The binder covers a broad surface of the DUF3710 domain-containing protein from Mycetocola reblochoni. That surface runs from a short helix, a strand and neighboring loops in the N-terminal part of the target to a group of helices near its C-terminus. The binder is a 65-residue, three-helix miniprotein. Nothing here was measured: structures and binding effects alike are computational predictions.

Target sequence: MDADDVTDALAPKSDQLTFAHVESGPMEVTLARVEQAKISVSETQLIIHFMEFPGQPLKPGKIISRVIAKVWGKQAREWIGRRMRLYGDPSIKYGGKAVGGVRLSHMSGLEAPRIVEVSAGAGTRARVPLEPLDDPTQPHLSAFAAAASLPELQEAWQAAAAAGVTGNPTVIAAKDKRKDELQEVAEG

Starting binder sequence: MSEREEKMVAGLVAQMIQMLSYGIDPLTAKKIILKKGRKKLSEKEAREKLEKELDKLVALAKRPF

Predicted complex (target, then binder):
Amino acid sequence: MDADDVTDALAPKSDQLTFAHVESGPMEVTLARVEQAKISVSETQLIIHFMEFPGQPLKPGKIISRVIAKVWGKQAREWIGRRMRLYGDPSIKYGGKAVGGVRLSHMSGLEAPRIVEVSAGAGTRARVPLEPLDDPTQPHLSAFAAAASLPELQEAWQAAAAAGVTGNPTVIAAKDKRKDELQEVAEG
Amino acid sequence: MSEREEKMVAGLVAQMIQMLSYGIDPLTAKKIILKKGRKKLSEKEAREKLEKELDKLVALAKRPF
Repeated sequence: MDADDVTDALAPKSDQLTFAHVESGPMEVTLARVEQAKISVSETQLIIHFMEFPGQPLKPGKIISRVIAKVWGKQAREWIGRRMRLYGDPSIKYGGKAVGGVRLSHMSGLEAPRIVEVSAGAGTRARVPLEPLDDPTQPHLSAFAAAASLPELQEAWQAAAAAGVTGNPTVIAAKDKRKDELQEVAEG
Repeated sequence: MSEREEKMVAGLVAQMIQMLSYGIDPLTAKKIILKKGRKKLSEKEAREKLEKELDKLVALAKRPF
């Protein structure tokens, strides 16, 4: 996406991941792309795109944004491919109306449960409990990226098939990306 | 289809993707998510959209290298 294009910041809220998406139950998401949009002289909005919700990004509040940065670091490029678990909280209000909101409960990369403390503004701090999130696809994604040839990639794909995960669109996309990269090298 | 139910369909599709991440058989995952959809979705169009999207995921799971 063009970094100077502000179309996503101008989109109606119906284009965002919202309570309705997670109302039927919690779900695990894989970060595909992170953008930043300036909303005032002193404020920047994160826009997080997930493999599971194309075209419907999360625009997290400051507390969630700070939690992510504290756990995964301040370099958003290092967040890509990592996973988190989101759930709905029906009690969350916007404009005085209880429309519900999206909360974060689990993050990949943690070895144990953790309470993450971040600034909540006005000199206060928020304490956010997080649980580790297993990532059963990660070994396969790593093997695809490390494959140095089409035969090696095919072997990694066969291992993913034996594990039953080749129906996952994220797994398929990672295999196809590496296949394209290796075919380009082989042709050139 | 209402905006709310359109978003719920997207969420249910994402739940099937998650089941596939854990190696659950695609036809079994489809059955489970369709059952949840019958309980959660009130609009016929939303239920039909859900099944169409889940069928796309089942078809993807059968594709070769």

The binder's first helix makes most of the contacts, while its third helix and tail reach the target's C-terminal helices. Each mutant is built on and compared with the baseline, the best design up to that point. Mutations are always in the binder.

L12->M changes a first-helix leucine that packs against target S24. In this mutant, predicted recognition of the target is better, and it becomes the baseline. M12 still rests on S24. Binder K36 gains a hydrogen bond to the S24 backbone, while binder K40 leaves S24 and binder L20 leaves target N168. The flexible methionine may let neighboring side chains settle more comfortably, though the contacts give no clear reason.

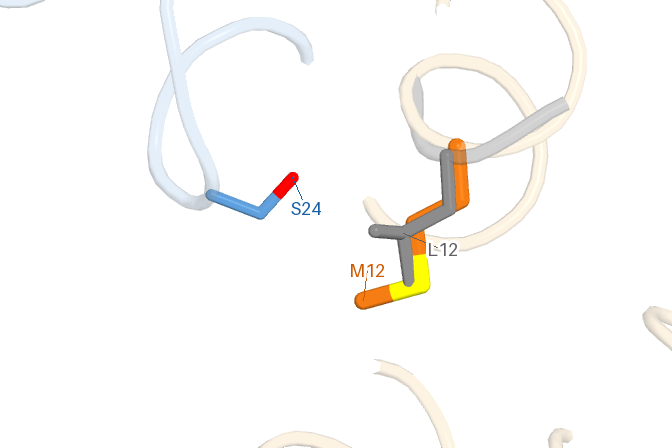
L12->M beside target S24, with the old side chain in gray, the new one in orange and target residues in blue. The close-ups each come from a single predicted structure, whose polar contacts are dashed; the discussion ignores those that don't recur across predictions.

L20->Y replaces a first-helix leucine lying against target G167. Once it is made, the binder is expected to grip the target far more loosely than the baseline does. No reliable bound structure emerges. Packing against glycine means approaching the target's backbone closely, and there may be no room for a rigid ring.

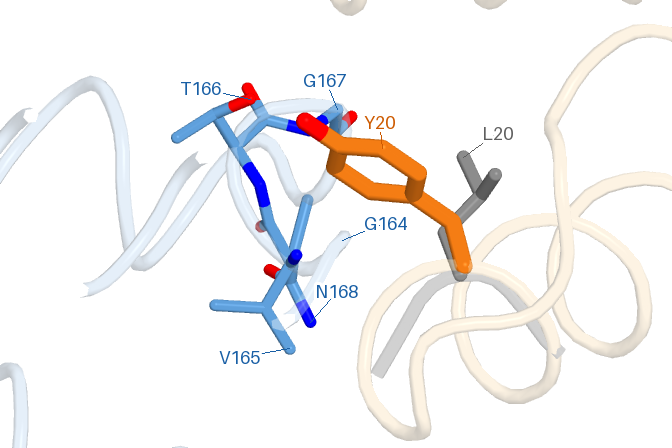
L20->Y laid onto the baseline pose, with target G164, V165, T166, G167 and N168.

I17->N alters a first-helix residue that sits on target P169. Predicted affinity goes down. N17 keeps that contact and hydrogen-bonds through its backbone to target N168, while binder A61 meets target G167 and the backbone of binder P64 bonds to target K175. These additions do not compensate, probably because a small polar amide covers the proline ring less well than a hydrophobic side chain.

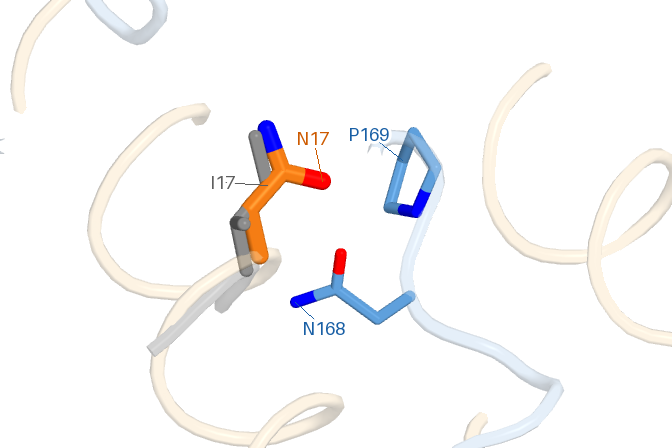
I17->N with target N168 and P169.

E3->Y/R4->P/A14->Y changes three first-helix residues. E3 grazes target S14, R4 forms a salt bridge with target E23, and A14 packs on target F53. The combination is computed to be strongly destabilizing for binding, and its placement on the target is uncertain. Proline removes the charge and may distort the helix, and tyrosine may crowd F53, but the effects cannot be separated.

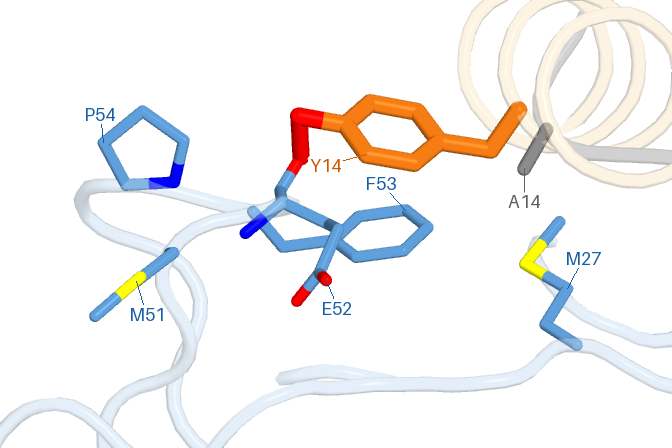
A14->Y with target M27, M51, E52, F53 and P54.

F65->M changes the binder's C-terminal residue, which nestles among target L153, Q154, W157, K175 and K179 and hydrogen-bonds through its backbone to those lysines. The predicted verdict is greatly reduced binding, with no dependable model of the complex. Methionine is hydrophobic, but it probably cannot replace a broad, flat ring in this pocket.

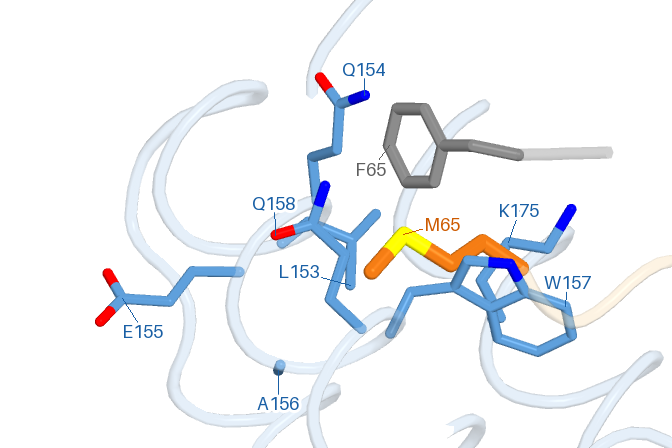
F65->M laid onto the baseline pose, with target L153, Q154, E155, A156, W157, Q158 and K175.

F65->D puts an acid in place of the same ring, between target W157 and the lysines. The mutant is predicted to bind far less avidly than the baseline, and it finds no convincing pose. Although aspartate could in principle pair with K175 or K179, it would likely leave the hydrophobic surfaces of L153 and W157 uncovered.

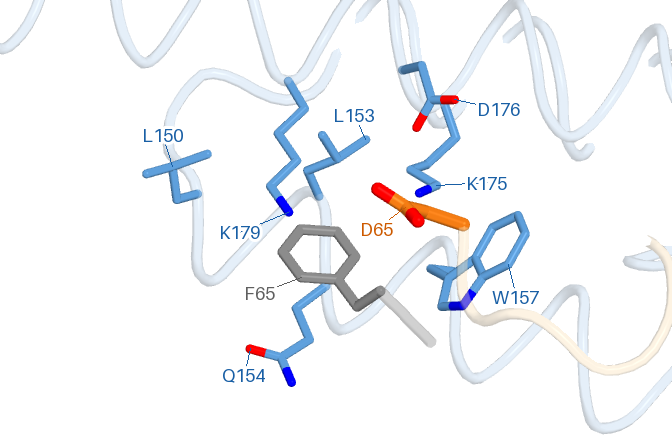
F65->D laid onto the baseline pose, with target L150, L153, Q154, W157, K175, D176 and K179.

F65->L offers that pocket a branched aliphatic side chain instead of phenylalanine. Predicted recognition of the target is much poorer, and again the bound arrangement is unresolved. Together with methionine and aspartate, this suggests that the pocket needs the size and shape of the aromatic ring, beyond hydrophobicity alone.

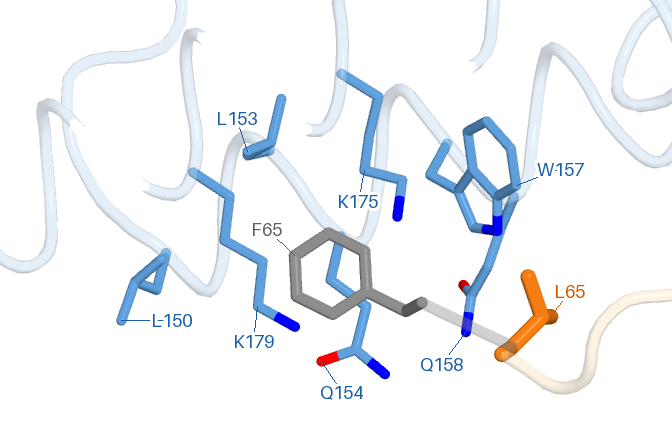
F65->L laid onto the baseline pose, with target L150, L153, Q154, W157, Q158, K175 and K179.

Q15->L/S21->H/A61->F spans the first and third helices. Q15 hydrogen-bonds to target S24 and the G25 backbone and packs on target M27. S21 hydrogen-bonds to target N168, and A61 only brushes target T166 and G167. With these mutations, the binder is expected to hold the target far more loosely, and no trustworthy pose results. Leucine cannot make the side-chain hydrogen bonds of glutamine, and the new rings may crowd the loop around target G167. Any of the three could be responsible.

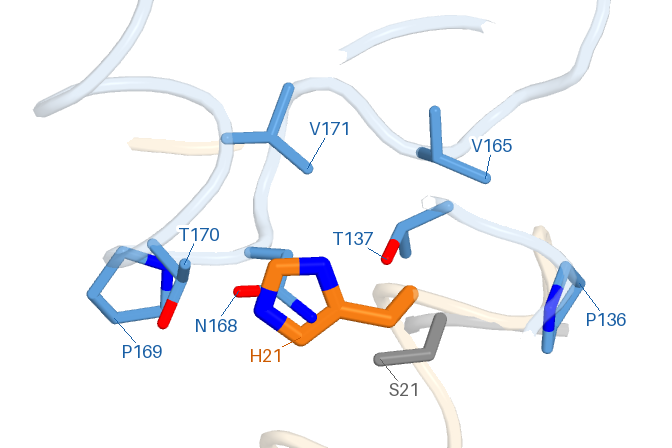
S21->H laid onto the baseline pose, with target P136, T137, V165, N168, P169, T170 and V171.

A14->K/L57->Q/F65->L alters the residues that rest on target F53, on target P169 and in the W157 pocket, respectively. Predicted affinity drops steeply, and the complex cannot be modelled with confidence. Because F65->L does as much alone, the result says little about the other two mutations.

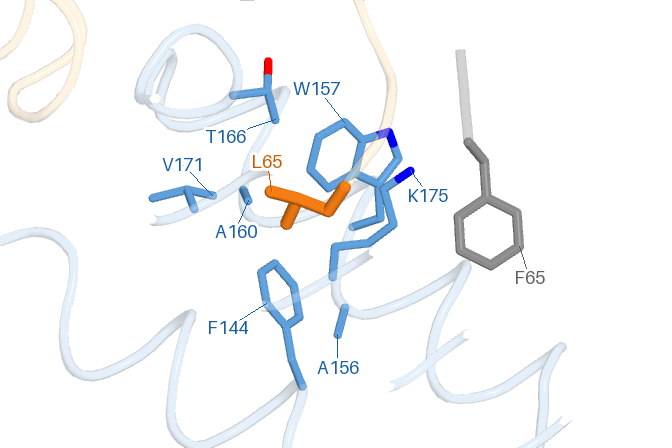
F65->L from the triple mutant laid onto the baseline pose, with target F144, A156, W157, A160, T166, V171 and K175.

I17->W returns to the isoleucine on target P169. The change is computed to be stabilizing for binding, and it joins L12->M in the baseline. W17 keeps P169, reaches across to target M51 and E52, and bonds through its backbone to target N168. Binder L20 regains N168 and binder A61 packs on target G167, although binder S21 loses its hydrogen bond to N168. Asparagine made the same backbone bond, so the benefit more likely comes from the large indole bridging two parts of the target surface.

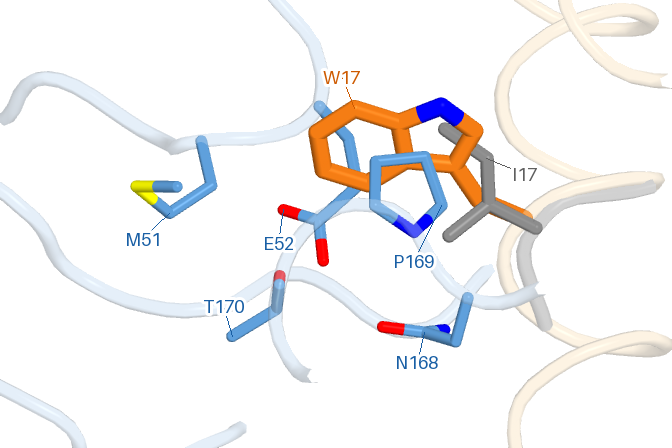
I17->W with target M51, E52, N168, P169 and T170.

K36->Q changes a second-helix lysine that hydrogen-bonds to the backbone of target S24. The verdict from the prediction is reduced binding. Q36 keeps the bond and binder E6 gains a salt bridge with target K13, but binder Q15 loses its hydrogen bond to S24. That loss may matter, as may the removal of a positive charge near target E23.

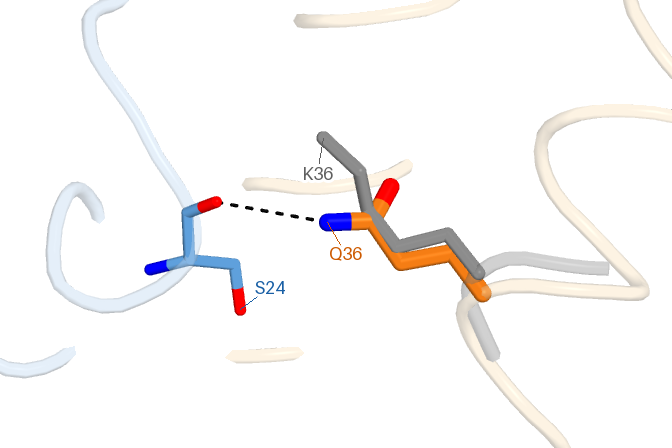
K36->Q with target S24.

Y22->F removes the hydroxyl from a first-helix tyrosine that hydrogen-bonds to target E28 and packs on E28 and target P136. This binder should, by prediction, bind much less avidly than the baseline. F22 retains P136 but loses both interactions with E28. The carboxylate appears to need a hydrogen-bond donor here, which a bare phenyl ring cannot supply.

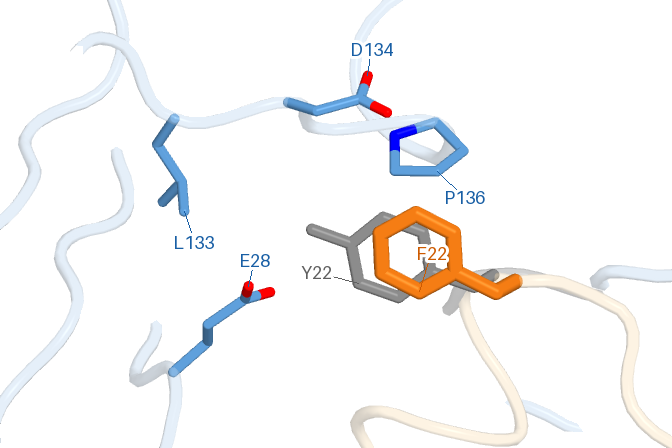
Y22->F with target E28, L133, D134 and P136.

K7->H/A10->V/A61->Q replaces residues that pack on target A20 and H21, on target F53, and on target G167, respectively. Predicted recognition is far poorer. Binder H7 keeps its packing and adds a hydrogen bond to target T18, and binder V10 touches target H21 as well as F53, while Q61 nearly loses G167. Binder M8 and R63 also pick up target A20 and I172, respectively. These mostly added contacts do not explain the decline, and no single mutation can be blamed.

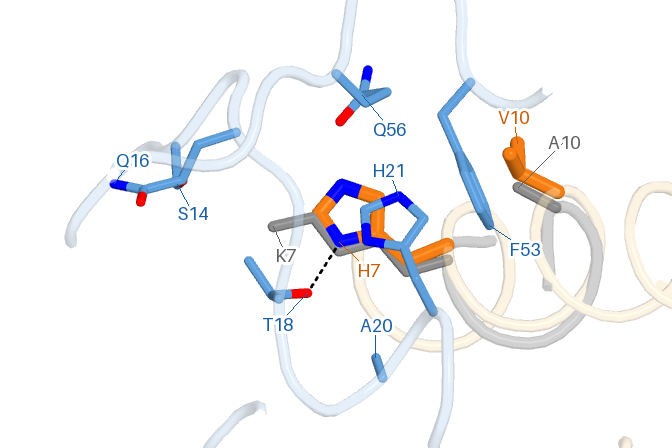
K7->H and A10->V with target S14, Q16, T18, A20, H21, F53 and Q56.

K7->R/Y22->H/E45->A changes the lysine on target A20 and H21, the tyrosine on target E28 and P136, and a third-helix glutamate with no lasting target contact. Once these are made, the binder is expected to grip more tightly, and all three enter the baseline. R7 keeps its packing and hydrogen-bonds to target T18 and the S14 backbone. H22 preserves the tyrosine's contacts, including the E28 hydrogen bond, while A45 stays off the interface. Binder A14 and S21 gain packing on target E52 and N168, respectively. Arginine's branched array of donors plausibly helps, and histidine fits the apparent need for a donor at E28, but the credit belongs to the set.

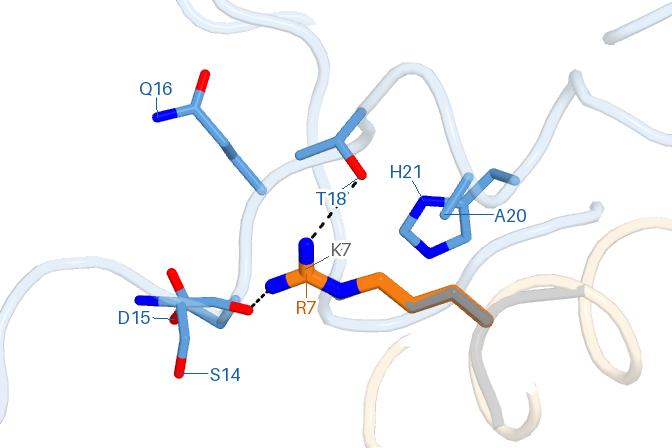
K7->R with target S14, D15, Q16, T18, A20 and H21.

A10->G removes a first-helix methyl group that rests on target F53. Predicted affinity stays about the same, and the baseline keeps alanine. G10 scarcely reaches F53, and binder Q15 slips off target M27. Neither contact seems to contribute much in this setting.

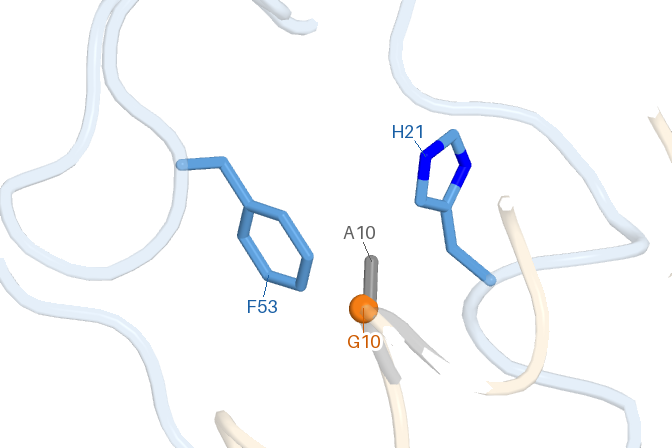
A10->G with target H21 and F53.

G23->D/L57->M/L60->Y alters a loop glycine that skims target A163, G164 and V165, along with two third-helix leucines. L57 is only just in reach of target P169, and L60 packs on P169 and target I172. The combination is computed to be strongly destabilizing for binding. D23 only grazes G164, M57 packs on P169, and Y60 keeps the leucine's contacts while bonding to the target A173 backbone. Binder W17 gains target T170 and binder Q15 bonds to the target S24 backbone, but binder R7, A10 and A14 lose target T18, F53 and E52, respectively. The first helix may be shifting, or the loop may need glycine's flexibility. The cause is not isolated.

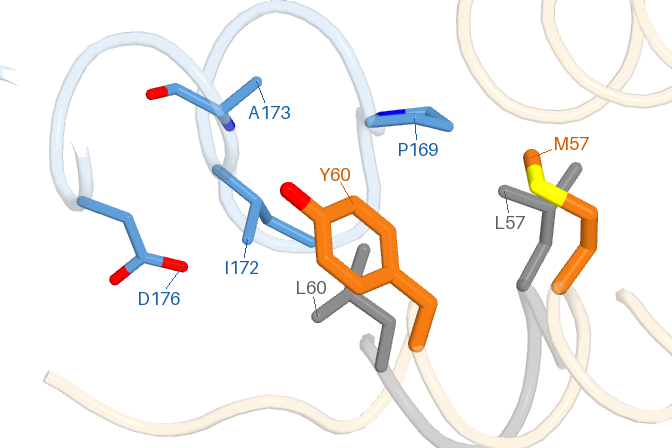
L60->Y and L57->M with target P169, I172, A173 and D176.

R4->K/Q18->D/L20->D changes three first-helix contacts. R4 pairs with target E23, Q18 packs on target E28 and bonds to its backbone, and L20 lies on target G167 and N168. The predicted verdict is sharply reduced binding, with no reliable pose. Lysine keeps the positive charge, so the aspartates are the likelier cause, although neither is tested alone. One would face the like charge of E28, and the other would replace hydrophobic packing with a charge.

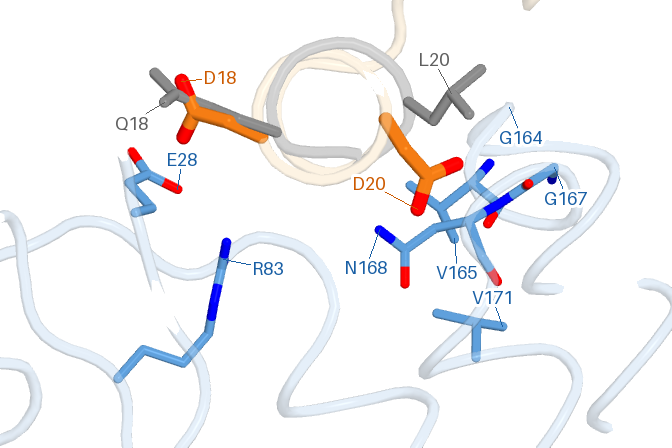
L20->D and Q18->D laid onto the baseline pose, with target E28, R83, G164, V165, G167, N168 and V171.

The best design overall carries K7->R/L12->M/I17->W/Y22->H/E45->A. It is predicted to bind far better than the starting design, and its interface is modelled with confidence.

Final binder sequence: MSEREERMVAGMVAQMWQMLSHGIDPLTAKKIILKKGRKKLSEKAAREKLEKELDKLVALAKRPF

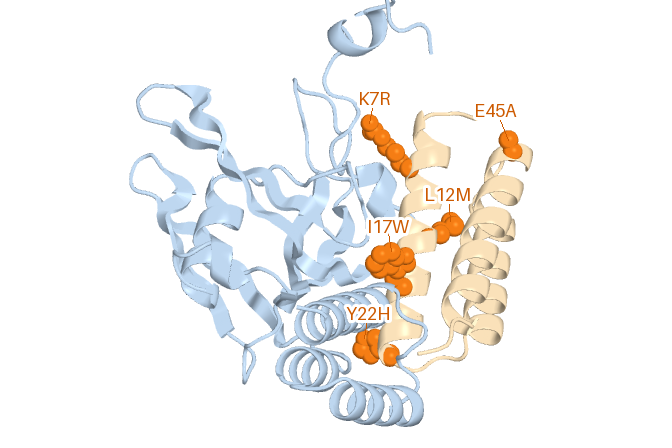
The whole final complex, with the target in pale blue, the binder in pale orange and the side chains that differ from the start as orange spheres.

Against this target, the predictions favor phenylalanine at binder position 65, in the pocket formed by target L153, Q154, W157, K175 and K179. They favor a large aromatic at 17 that spans target M51, E52 and P169, and a ring with a hydrogen-bond donor at 22, facing target E28 and P136. Leucine suits position 20 against target G167. Around target S24, methionine at 12 and lysine at 36 are preferred, with Q15 supplying hydrogen bonds. The best model also places binder R4 at target E23, R7 at target S14 and T18, and R63 at target D176, though their individual contributions are untested. Position 10 tolerates alanine or glycine.

The predictions argue against aliphatic or acidic replacements at 65, a small polar residue at 17, a ring without a donor at 22, and tyrosine at 20. Proline in the first helix, acids at 18 and 20, and larger residues at 14 and 61 are suspect, but only on the evidence of combined mutations.